# Shaping an antibody interface for a DUF4365 protein

How can one binder cover greasy side chains while also satisfying nearby positive charges and exposed backbone? This site on a DUF4365 domain-containing protein from Methylobacteriaceae presents all three. Every structure and binding outcome here is computed, and none has been tested experimentally.

Target: MISENWSSVSPQQIGQIAEYIARIEFAKQGFSIYIPEVDDRGVDLLIHRDDTGYVKVQVKSLRGTGYVFMRKKHFKPAPDLALCLIVFSGPSFEMFFIPSTRWLTPCGVFRDNDYPEGISAPEYGINLSRKI

Starting antibody Fv: VH: QVQLVQSGAEVKKPGSSVKVSCKASGYEFKDYFIHWVRQAPGQGLEWIGWILAFVNSAEYNEKFKGKATITADESTNTAYMELSSLRSEDTAVYYCARDDGNTDFAYWGQGTLVTVSS VL: DIQMTQSPSTLSASVGDRVTITCRSSQSIIDEYGNNLLEWYQQKPGKAPKLLIYKGSTLQSGVPARFSGSGSGTEFTLTISSLQPDDFATYYCFQDFGTDLTFGQGTKVEVK

Computed backbone of the complex, before any changes:
């Protein structure tokens, strides 16, 4: 049994672990999983099951509470696009599958930020930390 | 449409505990923060803490750590605040309130009077 | 811990008066995006508070235009340009910049 010590794991390593977790969890739910060969626009995997169409999935992760975002140029709400959010809590995690269409009516934790002052690029987000 | 309906007034003895409920309706319960705020008779407002049911995580004002416990039940769309080891100083109206992303207390429950007396 | 100090504690006024309430924070409450993380609430006896102003100066939907908020950093002002009978209440400022969220002690606006 491998020890689950997260204190020495980098943000990039946590992101990679989240992608592996998402693949495993989708496989366990009976999805076929396709990995984009050349995709540098934020889509980490494509999933399919007989009772669904093909869905593009972007994977994001958090340790506990916090904010994750997707740049609007690469995350445009559509029926075939979803966010897979992995939230780590100590040695465990929780996975949330969130259709991108949730951001067509942003409210609560679902954020829509254009940053008209130009301090950041336009983004959609999910804020699990109260701050922003 | 957004409503927060709290449980009724409570009269408690020192040393006991109380659990106040806040039933939410008219929105997706897990997607918003629920805060608890108290107001002693004739006094100002005091923030106790918040919960986000989305990740079942709560944060507390340092003053209330070990005193208050905030929980949520997504199946009933209800937030709870429990106070332990009650003292007369805990006599107050307790409010729940929901954020709207830009503000912390956009919608308020009606308040619950908790009276602690011997 | 950020302390919020309001002045005055009590204010006597008549309908039609211009009313000004000051709130001072013990440290700057501007976030990295330039937002003042300050809110103003109105409370009448026996009622829950009602949001008036957020981000220092933005008027909440449905709040009369006679209410305005100004200031930045550590000093903030709520102004009622022409006091109406409905405005006799207690007003609280509130900050959500810190880890502990805090209210001012309140300002009671009462009939002269």
């Amino acid at each position: 049994m491998i020890s689950e010590n997260w204190s020495s794991v980098s943000p990039q390593q946590i992101g990679q672990i989240a992608e592996y977790i998402a693949r495993i969890e989708f496989a366990k739910q009976g999805f076929s999983i396709y990995i984009p060969e050349v995709d540098d626009r934020g889509v980490d995997l494509l999933i399919h099951r007989d009772d669904t169409g093909y869905v593009k999935v972007q994977v994001k992760s958090l340790r506990g509470t916090g904010y994750v975002f997707m740049r609007k140029k690469h995350f445009k709400p559509a029926p075939d696009l979803a966010l897979c959010l992995i939230v780590f809590s100590g040695p465990s995690f929780e996975m949330f599958f969130i259709p991108s269409t949730r951001w067509l009516t942003p409210c609560g934790v679902f954020r829509d930020n254009d940053y008209p002052e130009g301090i950041s690029a336009p983004e959609y987000g999910i804020n699990l930390s109260r701050k922003i | 449409q957004v409503q927060l309906v709290q449980s009724g007034a409570e009269v408690k003895k020192p040393g006991s505990s109380v659990k106040v409920s806040c039933k939410a309706s008219g929105y997706e319960f897990k997607d918003y923060f629920i805060h608890w705020v108290r107001q002693a008779p004739g006094q100002g407002l005091e923030w106790i803490g918040w919960i986000l049911a989305f990740v079942n995580s709560a944060e507390y004002n340092e003053k209330f750590k070990g005193k208050a416990t905030i929980t949520a039940d997504e199946s009933t769309n209800t937030a709870y605040m429990e106070l332990s080891s009650l003292r007369s100083e805990d006599t107050a109206v307790y409010y729940c309130a929901r954020d709207d992303g830009n503000t912390d207390f956009a919608y308020w429950g009606q308040g619950t009077l908790v009276t602690v007396s011997s | 811990d950020i302390q919020m100090t309001q002045s005055p504690s009590t204010l006597s006024a008549s309908v039609g008066d211009r009313v000004t309430i000051t709130c001072r924070s013990s440290q700057s409450i501007i976030d990295e995006y330039g937002n003042n993380l300050l809110e103003w609430y109105q409370q009448k006896p026996g009622k829950a508070p009602k949001l008036l102003i957020y981000k220092g100066s933005t008027l909440q939907s449905g709040v009369p235009a006679r209410f305005s908020g100004s200031g930045s950093g550590t000093e903030f002002t709520l102004t009622i340009s022409s006091l109406q009978p409905d405005d006799f209440a207690t007003y609280y400022c509130f900050q959500d910049f810190g880890t502990d969220l805090t209210f001012g002690q309140g300002t009671k606006v009462e009939v002269k």

Numbering is sequential along each chain. Binder residues are marked heavy or light, and all others belong to the target. Each mutant is built on and compared with the running best, initially the starting design.

## Heavy loops at the hydrophobic patch

Q: Should heavy phenylalanine 54 to asparagine, with heavy asparagine 102 to aspartate, be considered a gain-of-binding mutant?

A: No, predicted binding falls sharply. Heavy Phe54 originally nestles among Phe96, Val109, Phe110, Ile126 and Leu128, while heavy Asn102 only grazes Arg111. The mutant cannot be placed reliably. Losing the ring is a plausible cause, though neither substitution is tested alone.

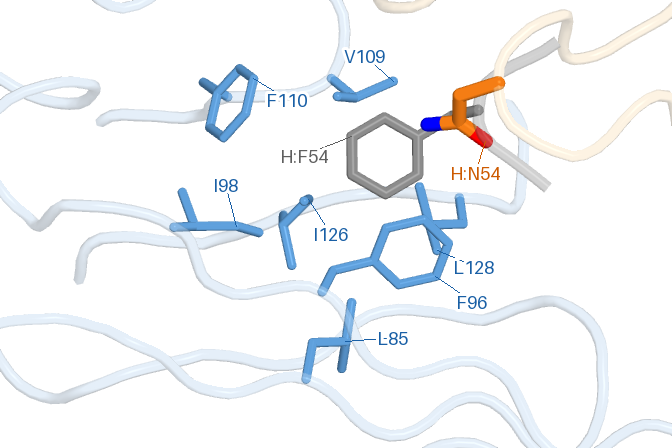
Heavy phenylalanine 54 to asparagine is overlaid on the earlier pose, old side chain gray and new orange, with target residues including Phe96, Phe110 and Leu128 in blue. These views use one predicted model apiece and draw its polar contacts as dashes; some don't hold up in repeat predictions, and the text doesn't count them.

Q: Evaluate heavy aspartate 31 to isoleucine with heavy leucine 52 to tyrosine: better binder, worse binder, or equivalent?

A: A far worse binder is predicted. The substitutions remove heavy Asp31's salt bridge to Arg102 and enlarge heavy Leu52, which rests against Val109 and Leu128. No dependable pose emerges to show which matters.

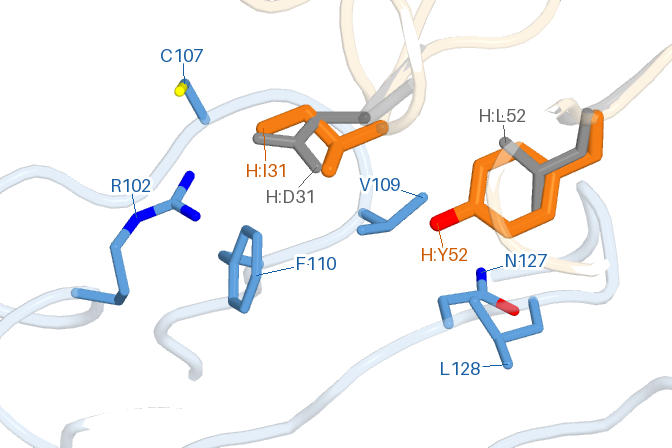
Heavy aspartate 31 to isoleucine and leucine 52 to tyrosine are overlaid on the earlier pose near target Arg102, Val109 and Leu128.

Q: Would you expect heavy aspartate 31 to alanine to destabilise the complex?

A: No, predicted stability stays about the same, and the running best stands. Alanine keeps the backbone hydrogen bond to Val109 and the contact with Phe110. Heavy Glu28 takes over the Arg102 salt bridge, which may explain why the aspartate is dispensable.

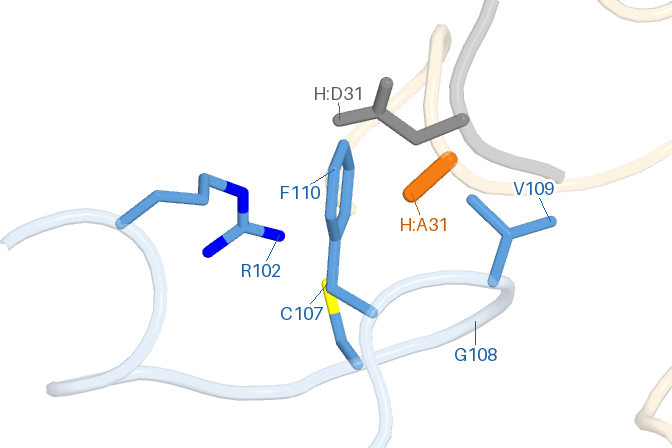
Heavy aspartate 31 to alanine appears with target Arg102, Val109 and Phe110.

Q: Should I expect heavy lysine 30 to aspartate, aspartate 31 to phenylalanine and leucine 52 to phenylalanine to boost binding?

A: No, expect a steep decline. Replacing heavy Lys30 removes a like charge near Arg102, but heavy Asp31's salt bridge also goes, and two rings must fit near Val109. Crowding is possible, although the mutant's placement is too uncertain to tell.

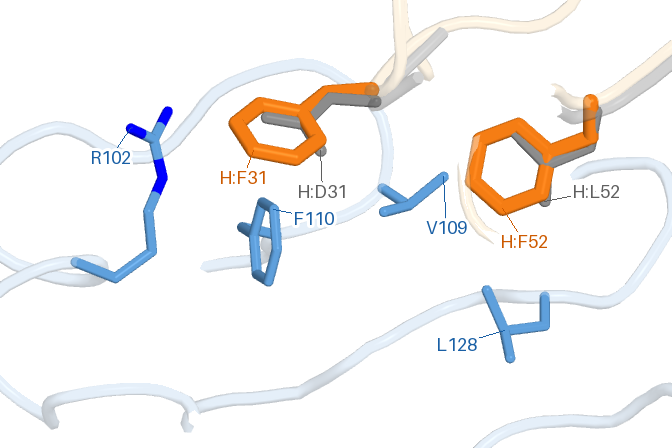
Heavy aspartate 31 to phenylalanine and leucine 52 to phenylalanine appear with target Arg102, Val109 and Leu128.

## The first light loop

Q: Does light aspartate 31 to asparagine make the association less stable?

A: No, the modelled association becomes more stable, and this mutant becomes the running best. The aspartate has no lasting target contact, and the neutral amide merely brushes Ile132. So faint a contact does not explain the gain.

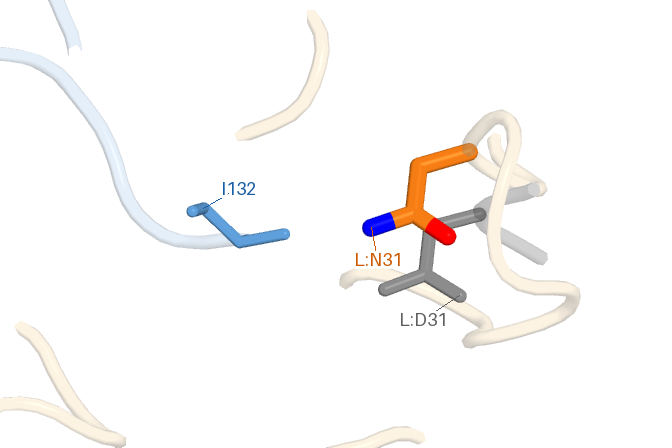
Light aspartate 31 to asparagine appears with target Ile132.

## Around the first heavy loop

Q: Do heavy phenylalanine 33 to tyrosine, valine 55 to threonine and threonine 103 to serine make a gain-of-binding mutant?

A: No, the predicted loss is large. In the running best, heavy Phe33 lies against Leu128 and Ser129, heavy Val55 meets Phe96, and heavy Thr103 grazes Lys131. New hydroxyls may suit the greasy contacts poorly, but no trustworthy pose confirms this.

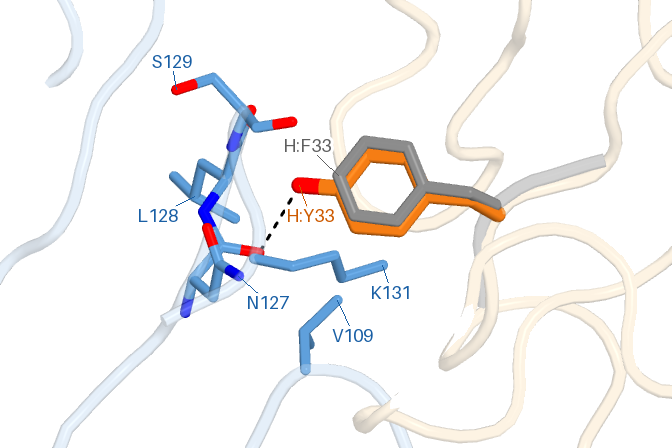
Heavy phenylalanine 33 to tyrosine is shown with target Leu128 and Ser129.

Q: Evaluate heavy aspartate 31 to tyrosine, phenylalanine 33 to tyrosine and leucine 52 to glutamine: better, worse, or equivalent?

A: A worse binder is predicted. Heavy Tyr31 keeps the Val109 backbone bond, and heavy Tyr33 hydrogen-bonds to the backbone of Asn127 and Ser129. However, heavy Gln52 loses Val109 and scarcely reaches Leu128. The new bonds may not repay the lost hydrophobic packing.

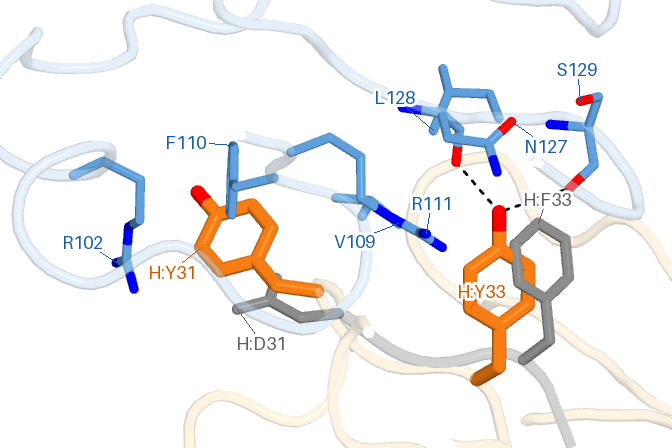
Heavy aspartate 31 to tyrosine and phenylalanine 33 to tyrosine are shown with target Val109, Asn127 and Ser129.

Q: Would you expect heavy tyrosine 32 to leucine, with light leucine 37 to methionine, to destabilise the complex?

A: Yes, severe destabilisation is predicted. Heavy Tyr32 covers Cys107 and Gly108 and hydrogen-bonds to the latter's backbone, which a leucine side chain cannot do. Light Leu37 only skims Ile132. Without a reliable mutant pose, the blame remains unassigned.

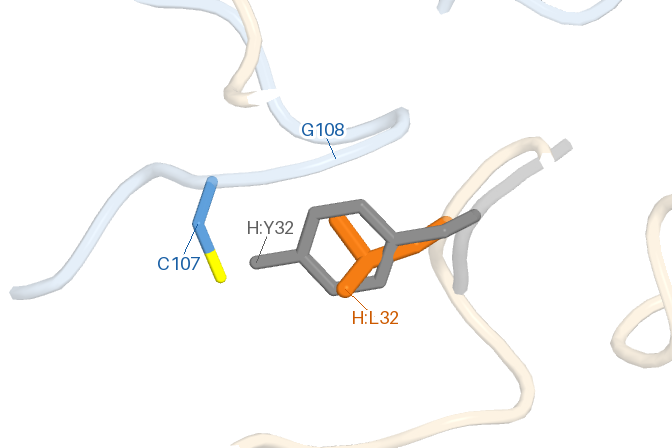
Heavy tyrosine 32 to leucine is shown with target Cys107 and Gly108.

## Around target Arg130 and Lys131

Q: Should I expect light aspartate 96 to histidine and leucine 101 to glutamate to boost binding?

A: Yes, a boost is predicted, and both join the running best. Light Asp96 hardly reaches the target, whereas light His96 hydrogen-bonds to Arg130's backbone and, through its own backbone, to Lys131. Light Glu101 forms a salt bridge with Lys131 where leucine has no lasting contact. Either or both could drive the gain.

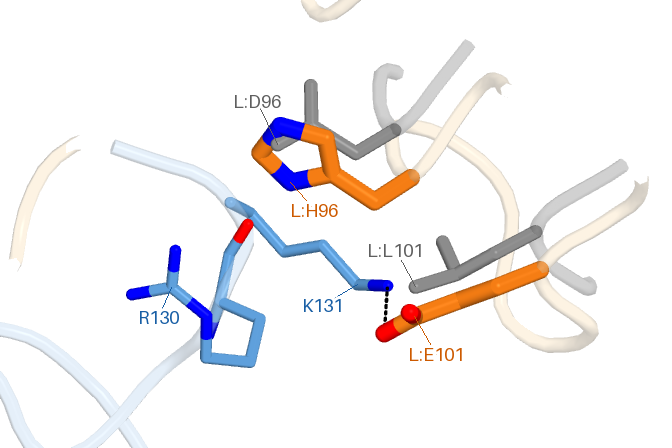
Light aspartate 96 to histidine and leucine 101 to glutamate appear with target Arg130 and Lys131.

Q: Do heavy valine 55 to phenylalanine, light leucine 37 to tryptophan and light glycine 98 to tyrosine make the association less stable?

A: Yes, the modelled association is much less stable. Beforehand, heavy Val55 contacts Phe96 and Leu128, while light Leu37 and the light Gly98 backbone engage Lys131. All three residues grow, suggesting crowding, but the mutant's pose is unresolved.

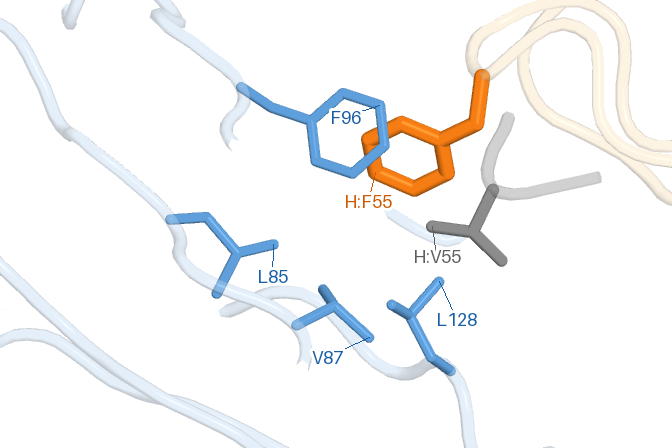
Heavy valine 55 to phenylalanine appears with target Phe96 and Leu128.

Q: Should heavy phenylalanine 33 to tryptophan be considered a gain-of-binding mutant?

A: No, it loses predicted binding. The larger ring keeps Leu128, Ser129 and Arg130 and adds Val109 and Asn127. Yet Arg130 loses packing from heavy Asp99 and a hydrogen bond from heavy Thr103's backbone, so the bulk may disturb its neighbours.

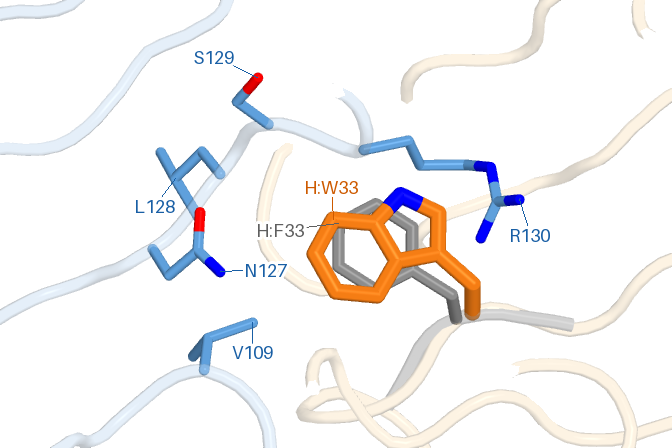
Heavy phenylalanine 33 to tryptophan appears with target Val109, Leu128 and Arg130.

## Across the heavy and light loops

Q: Evaluate heavy aspartate 31 to alanine, heavy glycine 101 to aspartate and light asparagine 35 to serine: better, worse, or equivalent?

A: A better binder is predicted, and all three carry forward. Heavy Asp101 replaces glycine's backbone hydrogen bond to Arg111 with packing and a salt bridge. Heavy Ala31 again leaves Arg102 to heavy Glu28, and light Ser35 gives up a faint Ile132 contact. The new charge pair is a plausible contributor, but is never isolated.

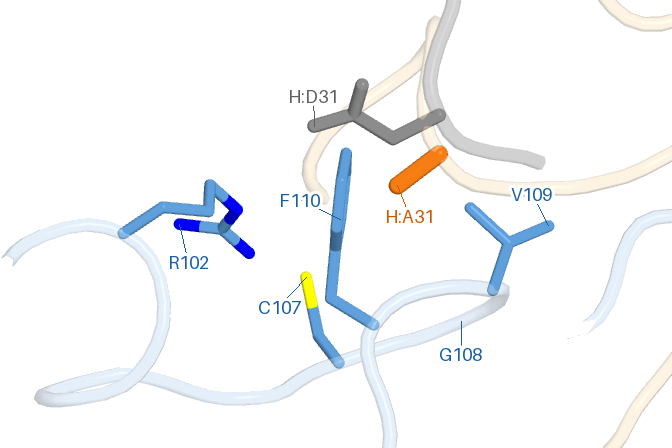
Heavy aspartate 31 to alanine is drawn with target Arg102, Val109 and Phe110.

Q: Would you expect heavy leucine 52 to histidine, light leucine 37 to glycine and light threonine 99 to leucine to destabilise the complex?

A: Yes, the predicted destabilisation is large. Heavy His52 trades Val109 for Leu128, light Gly37 abandons Lys131, and light Leu99 grazes Arg130 instead of Lys131. Losing both original leucines' packing may be costly, and heavy Tyr32's bond to Gly108 also disappears.

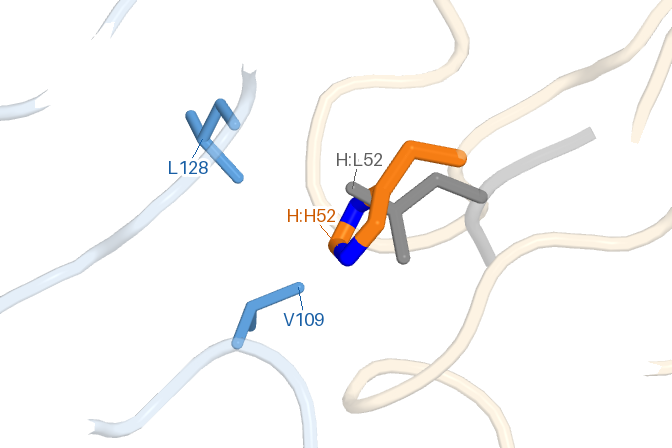
Heavy leucine 52 to histidine is drawn with target Val109 and Leu128.

Q: Should I expect heavy histidine 35 to glutamine, valine 55 to isoleucine and threonine 103 to serine to boost binding?

A: No, expect little change, so the running best stays. Heavy Ile55 keeps Phe96 and adds Leu128, while heavy Gln35 loses a marginal Arg130 contact and heavy Ser103 loses a backbone hydrogen bond to it. These effects may cancel.

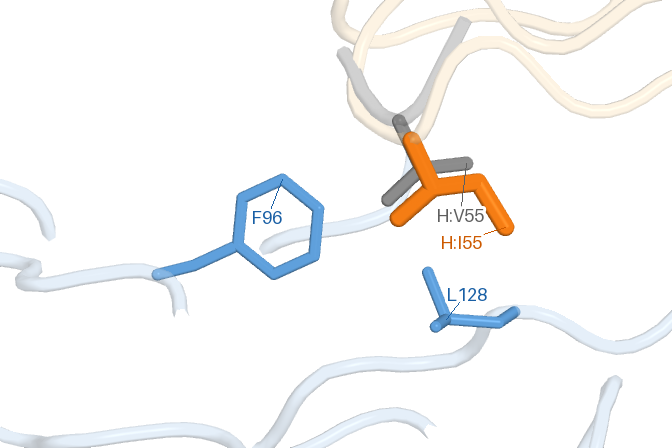
Heavy valine 55 to isoleucine is drawn with target Phe96 and Leu128.

Q: Does heavy phenylalanine 54 to glutamate make the association less stable?

A: Yes, computed stability drops greatly. The ring contacts Ile98, Phe110 and Leu128, whereas glutamate retains only Phe110. This lone substitution suggests that the patch needs hydrophobic cover and accommodates a charge poorly.

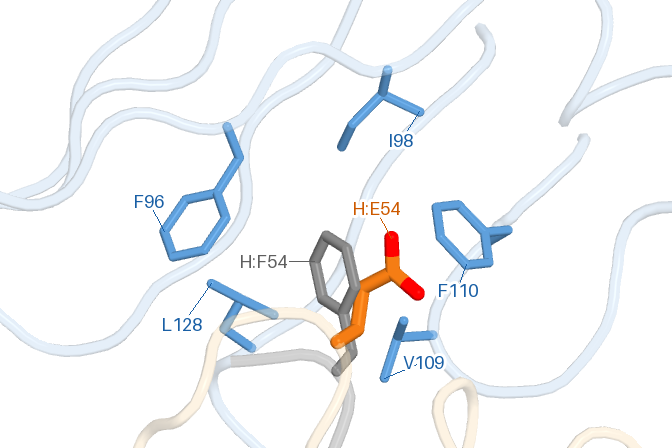
Heavy phenylalanine 54 to glutamate appears with target Ile98, Phe110 and Leu128.

Q: Should light glycine 98 to glutamine be considered a gain-of-binding mutant?

A: No, predicted binding is far weaker. Both residues only brush Lys131, so local contacts do not explain it, though heavy Phe54 loses Leu128 elsewhere. Glycine may permit a loop shape that larger residues resist.

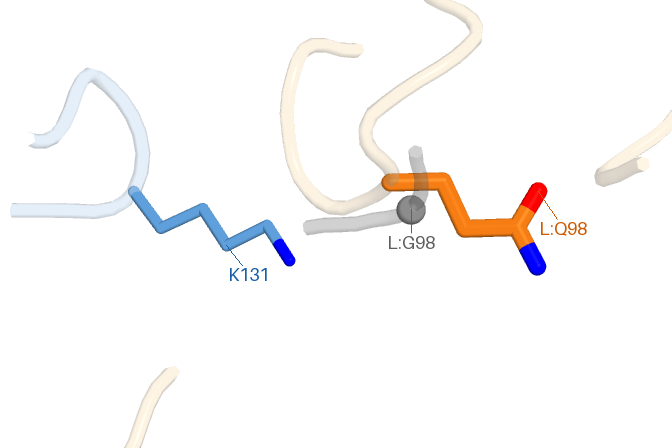
Light glycine 98 to glutamine appears with target Lys131.

## The whole interface

The overall best, predicted to bind far better than the start, carries heavy Ala31 and Asp101 with light Asn31, Ser35, His96 and Glu101.

Final design: VH: QVQLVQSGAEVKKPGSSVKVSCKASGYEFKAYFIHWVRQAPGQGLEWIGWILAFVNSAEYNEKFKGKATITADESTNTAYMELSSLRSEDTAVYYCARDDDNTDFAYWGQGTLVTVSS VL: DIQMTQSPSTLSASVGDRVTITCRSSQSIINEYGSNLLEWYQQKPGKAPKLLIYKGSTLQSGVPARFSGSGSGTEFTLTISSLQPDDFATYYCFQHFGTDETFGQGTKVEVK

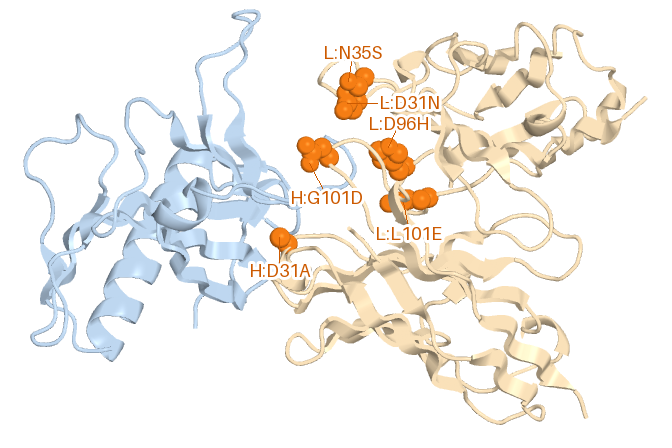
The final complex shows the target in pale blue and the binder in pale orange, with substituted side chains as orange spheres.

The predictions favor hydrophobic cover from the heavy chain: Phe54 on the target's Ile98, Phe110 and Leu128, supported by heavy Leu52 and valine or isoleucine at heavy 55. They also favor keeping heavy Tyr32 against Gly108 and heavy Phe33 against Leu128 and Arg130. Alanine suffices at heavy 31, whose backbone binds Val109.

Around that patch, they favor acids facing the target's arginines: heavy Glu28 at Arg102, heavy Asp101 at Arg111, and heavy Asp99 and Asp104 at Arg130. Polar light Asn31 and His96 engage the backbone of Lys131 and Arg130, respectively.

They disfavor polar replacements at heavy 54, tryptophan at heavy 33 and larger residues at light 98. Every mutant altering heavy Leu52 or light Leu37 also fares worse, though always alongside other substitutions.